Client: The target is CcdB, a bacterial toxin that poisons DNA gyrase, and the binder is a nanobody.

Target sequence: MARYDFYRNADGNGYLLDVQSDLLEGLNTRVVIPLMPPQIAPVPGRRLNPTFAIDGKDHVMVTQFISAFTASELSDAEGNLSKHHDDIVAALDMLFQGF

Starting nanobody: QVQLVESGGGLVQAGGSLRLSCAASGFTDNILFMNWFRRAPGKEREFVAAIGVGSGGTFYTDSVQGRFTISRDHAKNTVSLQMNSLRPEDTAVYYCAALLKERGELSMYWGQGTRVTVSA

In silico complex, binder last:
């Protein structure tokens, strides 16, 4: 598993995005953020909550719902969002730094 | 599993106020956030407000910032939405929603909604 891998959410709605540094791949936990369909996503701020297309459908990165899972709770990766690095980092900066 | 019941909806004139309540029951230990969403006639459901169960952090959509206040009562597992300075465009069915963390998932659970009508 690698940074920006995303996994199917076990409830069948959206995905879980791994935002943990690859330097920490040895931990048994992964820090994830839900990627939610827009109609169920809380979107307090545009920069905090960027939208990405996965399989042609928009998903909102709900950064404020950041959570930790054990690696065994995550399925096989469905894909990777590394092409969206700048938007993901900007959202994380907003969560942790406020700017 | 978790059940959410909204109350407090009704008819009110523009400029008026209402207070919505949502009671959570069942298995509530893993609730991370309580939320309010709304659906106006002919529109898609939209986010209104959220409160974190742990630290109490609050979030609001821009159109309600400064007019609506979300709050939570720990003892009753109840979340409330105080809606002030209501406008006709606030007319909607308001839904309570809870974000739960379970094994392998972060999931939203929904109440049935309570209707708010704001007359001009």

Where is the site?

Consultant: It spans target loop residues A10 and D11, the loop from Q39 to P44, and the stretch from Q64 to E73. The nanobody's framework covers the Q39 loop, CDR1 and CDR2 sit near Q64 and F65, and CDR3 reaches from F65 across to D11. Numbering is sequential along each chain, with no antibody scheme. All structures here are modeled, so every effect on binding is a prediction rather than a measurement.

Client: What do G57R, E102L and E105Q do together?

Consultant: Predicted affinity rises, and this variant becomes the parent, the design that further substitutions build on. CDR2 position 57 has no stable target contact either way. In CDR3, L102 grazes target F69, where E102 grazed E73 too, and Q105 keeps the contacts with target A10 and D11. Removing negative charge near acidic residues may help, but no substitution can be credited individually.

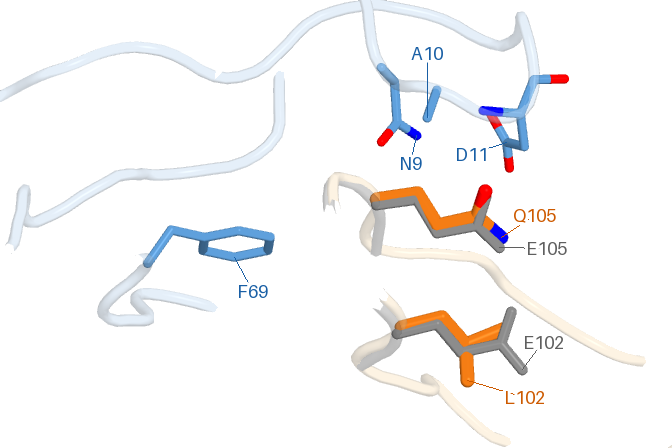
E105Q and E102L beside target N9, A10, D11 and F69, with old side chains gray, new ones orange and target residues blue. Here and below, any dashes link polar atoms that lie close in one sampled model; the discussion ignores those that don't recur across predictions.

Client: And F33E with N35V and L106T?

Consultant: Predicted affinity falls sharply, with no reliable binding pose. In the parent's CDR1, F33 rests against target Q64 and F65, while N35 skims P42 and F65. CDR3's L106 nestles among target L16, P34, S67 and F69. Polar replacements at 33 and 106 plausibly spoil hydrophobic packing, though the effects cannot be separated.

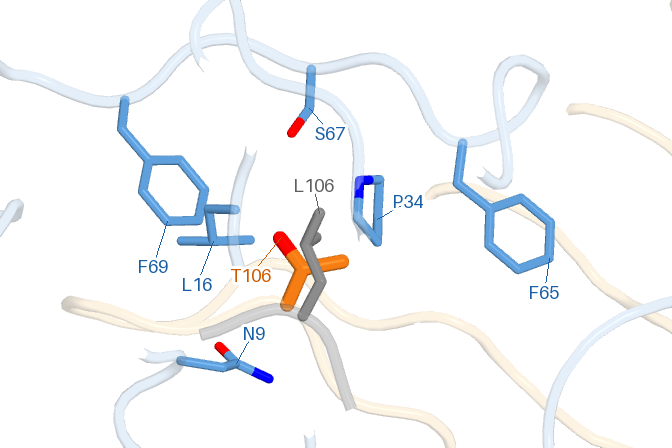
L106T among target N9, L16, P34, F65, S67 and F69.

Client: What about R103G in CDR3?

Consultant: It is expected to reduce affinity. Arginine lies against target E73, whereas glycine only brushes F69 and E73. Binder K101 also trades its hydrogen bond to the target A68 backbone for a salt bridge with E73. Losing the side chain may both remove a useful contact and loosen the loop.

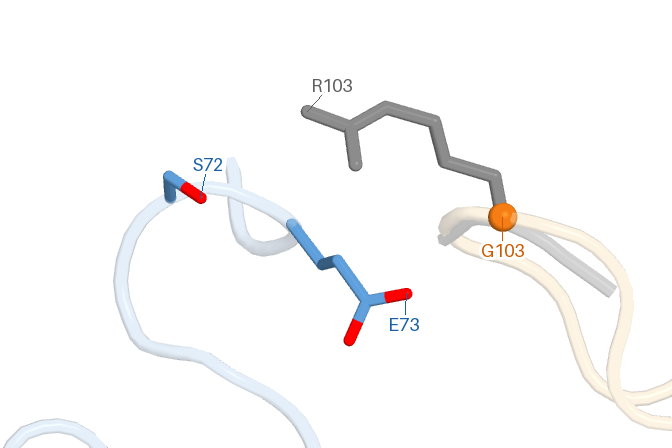
R103G near target S72 and E73.

Client: How does Q105Y fare?

Consultant: Predicted affinity is lower. Tyrosine touches target N9 as well as A10 and D11, but loses glutamine's hydrogen bond to the D11 backbone. Binder K101 and G104 gain bonds to target E73, while K101 loses its bond to A68. The new contacts apparently do not repay the lost hydrogen bonds.

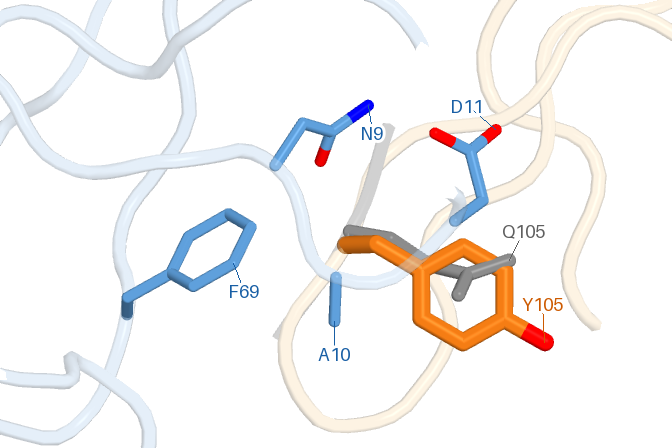
Q105Y with target N9, A10, D11 and F69.

Client: And S107H, further along CDR3?

Consultant: Predicted affinity drops steeply. Serine hydrogen-bonds to target D11, and the histidine variant cannot be placed with confidence. A small hydroxyl probably fits beside that carboxylate where a ring does not.

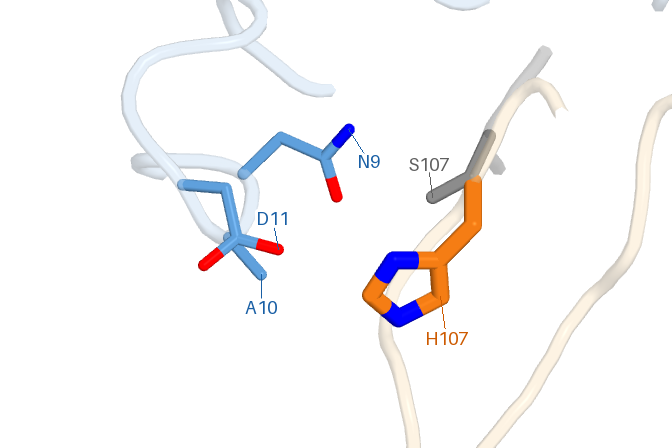
S107H beside target N9, A10 and D11.

Client: What happens with L102V?

Consultant: Predicted affinity is much lower. Leucine's glancing contact with target F69 gives way to an equally faint one with E73, and binder K101 switches its bond from A68 to E73. These small changes do not explain so large a loss.

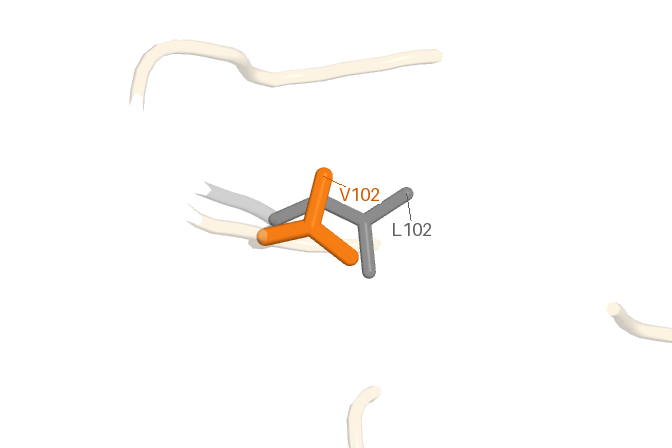
L102V, with no target residue near enough to be drawn.

Client: What does F59R do in CDR2?

Consultant: It is expected to reduce affinity greatly. Phenylalanine sits against target P44 and Q64, while arginine finds no lasting contact, and binder F33 loses touch with Q64. A flexible, charged chain seems a poor replacement for a flat ring against proline.

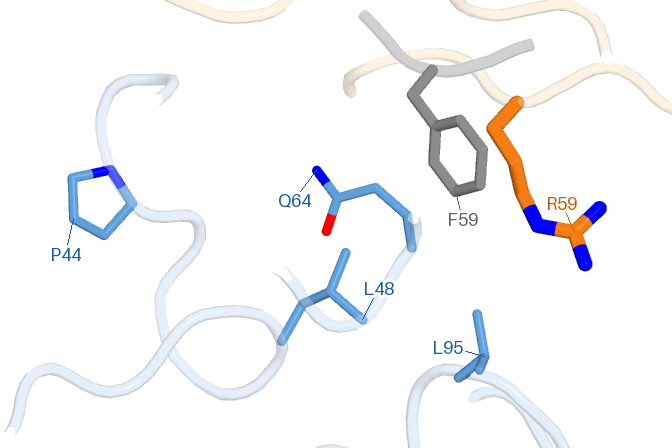
F59R with target P44, L48, Q64 and L95.

Client: How about R103L?

Consultant: Predicted affinity falls a long way. Leucine gives up arginine's contact with target E73 and merely grazes A10, although binder K101 gains a salt bridge to E73. Like glycine, leucine offers no positive charge to this acidic spot, which may matter, but the contacts leave its larger penalty unexplained.

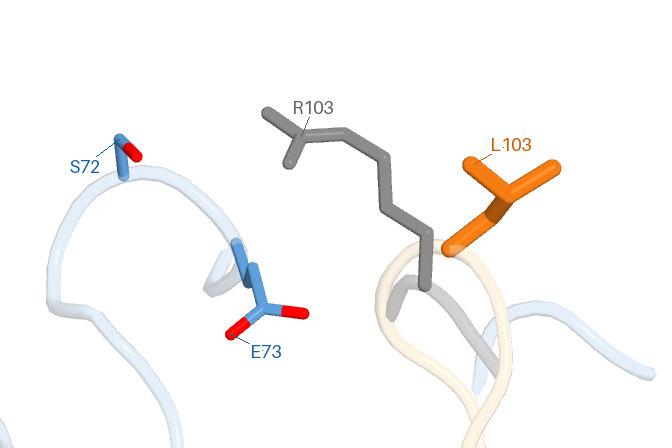
R103L near target S72 and E73.

Client: And F33I?

Consultant: This variant has lower predicted affinity. Isoleucine still meets target F65 but no longer Q64. It preserves hydrophobic character, yet apparently lacks the ring's reach across both residues.

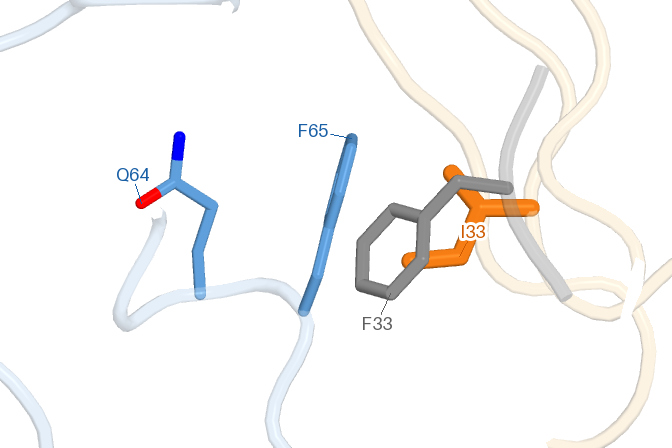
F33I beside target Q64 and F65.

Client: What comes of F59L?

Consultant: Predicted affinity falls. Leucine keeps the contact with target Q64 and loses P44. Aromatic rings stack well on proline, so a hydrophobic side chain alone may not be enough here.

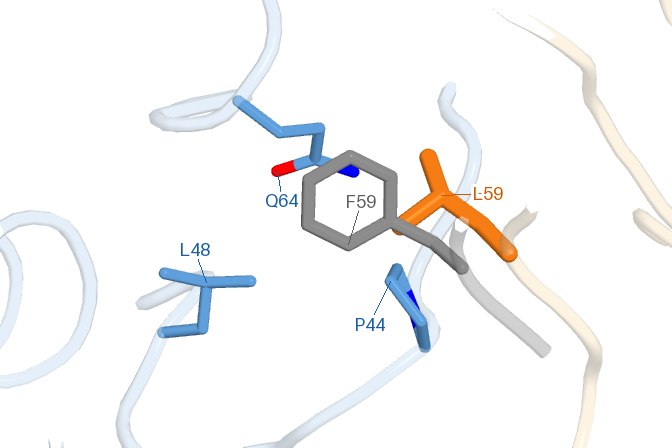
F59L with target P44, L48 and Q64.

Client: What about L106H?

Consultant: A large reduction in affinity is expected. Histidine retains the backbone hydrogen bond to target N9 and the contacts with L16, P34 and F69. It even hydrogen-bonds to S67, and binder G104 gains a bond to E73. The likely cost is burying a polar ring in a mostly hydrophobic pocket, which extra hydrogen bonds need not offset.

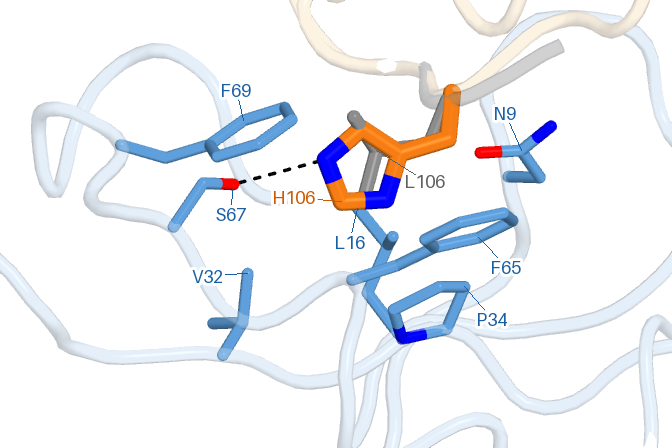
L106H among target N9, L16, P34, S67 and F69.

Client: How do F33E, R103P and Q105Y combine?

Consultant: Predicted affinity is far lower. E33 loses the ring's hold on target Q64 and F65, P103 still touches E73, and Y105 again lacks the bond to D11. The framework contacts shift too: binder F37 leaves target A41, and F47 leaves P42 and P44, while binder E44, R45 and K101 find new contacts. This suggests a disturbed fit, with no single substitution isolated as the cause.

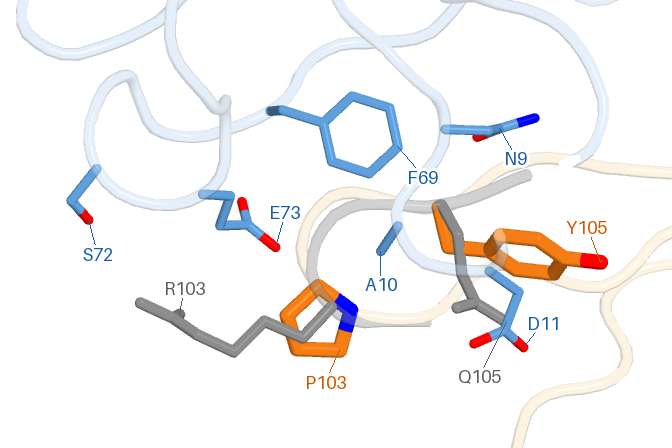
Q105Y and R103P with target N9, A10, D11, F69, S72 and E73.

Client: And K101R in CDR3?

Consultant: It is expected to enhance affinity, and this variant becomes the parent. Arginine keeps lysine's hydrogen bond to the target A68 backbone and its contact with F69, and adds a salt bridge to E73. The backbone of binder G104 also bonds to E73. In several earlier variants lysine exchanges A68 for E73, whereas arginine's broad guanidinium group seems able to serve both.

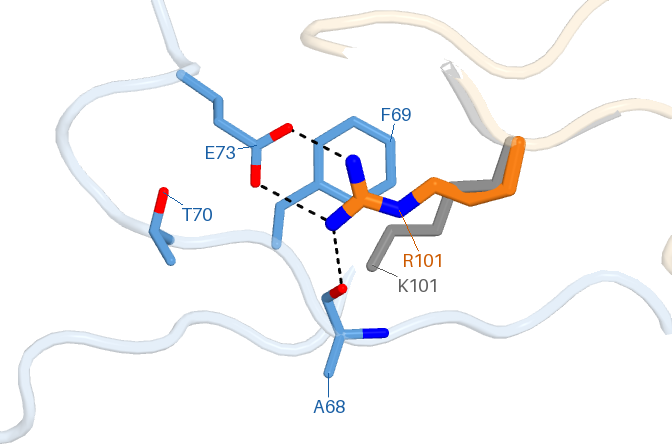
K101R beside target A68, F69, T70 and E73.

Client: What does F33E do alone?

Consultant: Predicted affinity falls sharply, and no dependable pose emerges. The ring that covered target Q64 and F65 becomes a carboxylate, presumably costly to strip of water against F65. This substitution is thus damaging even without its earlier companions.

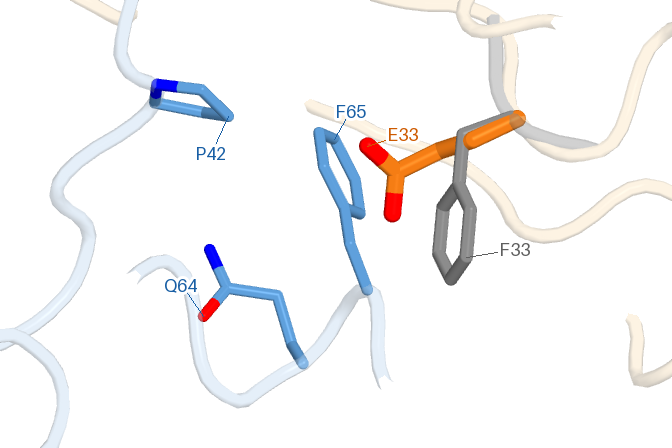
F33E, laid onto the parent's pose, near target P42, Q64 and F65.

Client: How does F59Y fare?

Consultant: Predicted affinity is higher, making this the new parent. Tyrosine preserves the ring contacts with target P44 and Q64 and extends to L48. Binder R45 loses its hydrogen bond to the target Q39 backbone, and R103 its contact with E73, but the longer aromatic side chain appears to outweigh both losses.

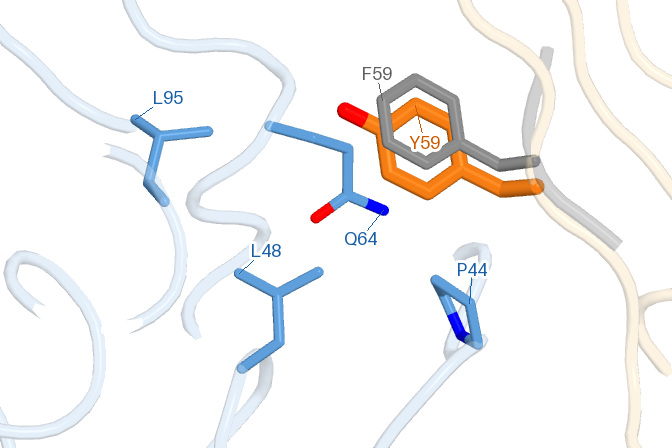
F59Y with target P44, L48, Q64 and L95.

Client: What about F33N, N35L and Q105H together?

Consultant: They are expected to reduce affinity substantially. N33 keeps target F65 but loses Q64, L35 settles against P42, and H105 gains N9 while losing the bond to the D11 backbone. Binder Y59 also leaves target L48, though R103 regains E73. The losses at 33 and 105 echo earlier variants, but their shares are unknown.

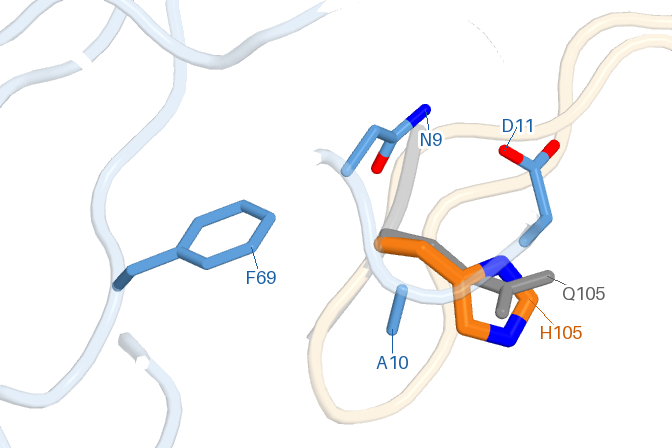
Q105H beside target N9, A10, D11 and F69.

Client: And R101E?

Consultant: Predicted affinity is much lower, and the binder's placement becomes uncertain. Arginine engaged target A68, F69 and E73. Glutamate's side chain cannot donate the hydrogen bond to A68 and would probably repel E73.

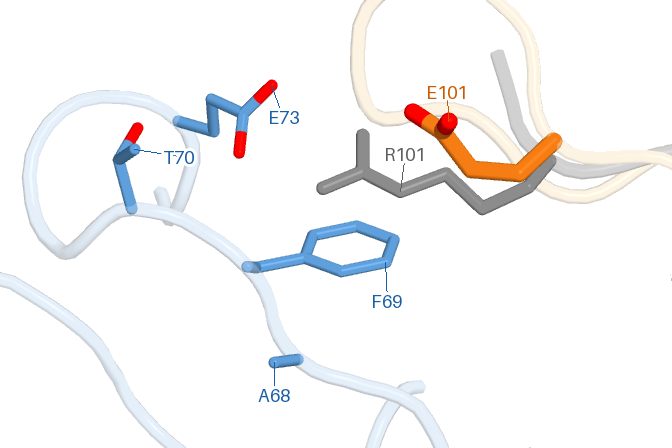
R101E near target A68, F69, T70 and E73.

Client: Which design comes out best overall?

Consultant: The one carrying G57R, F59Y, K101R, E102L and E105Q. Its predicted affinity is far higher than the starting nanobody's, and its interface is modeled with confidence.

Final nanobody: QVQLVESGGGLVQAGGSLRLSCAASGFTDNILFMNWFRRAPGKEREFVAAIGVGSGRTYYTDSVQGRFTISRDHAKNTVSLQMNSLRPEDTAVYYCAALLRLRGQLSMYWGQGTRVTVSA

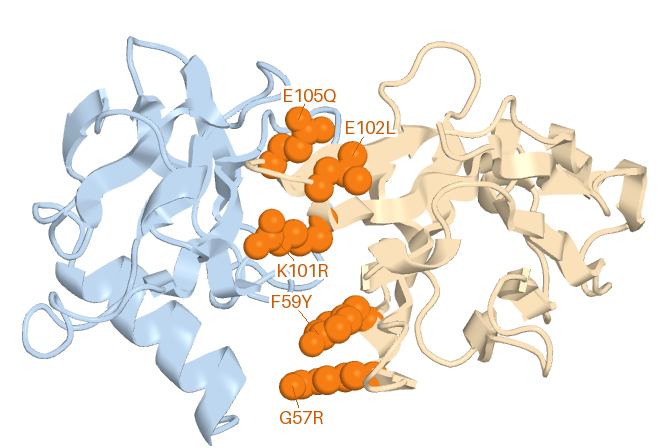
The whole final complex, with the target pale blue, the binder pale orange and side chains that differ from the start as orange spheres.

Client: So what does this target want from a binder?

Consultant: The predictions favor aromatic rings in CDR1 and CDR2: phenylalanine at 33 across target Q64 and F65, and tyrosine at 59 against P44, L48 and Q64. In CDR3 they favor arginine at 101 to link target A68 and E73, leucine at 106 for the hydrophobic pocket, and glutamine at 105 and serine at 107 to hydrogen-bond with D11. Binder L102 and R103 are preferred to the replacements tried singly, though their contacts do not fully explain why. Binder F37, F47, L99, M108 and W110 supply further hydrophobic contact, but no variant tests them.

The changes to avoid, on these predictions, are negative charge at binder 33 or 101, loss of the ring at 33 or 59, a polar side chain at 106, and bulky rings at 105 or 107 beside the target's D11 loop.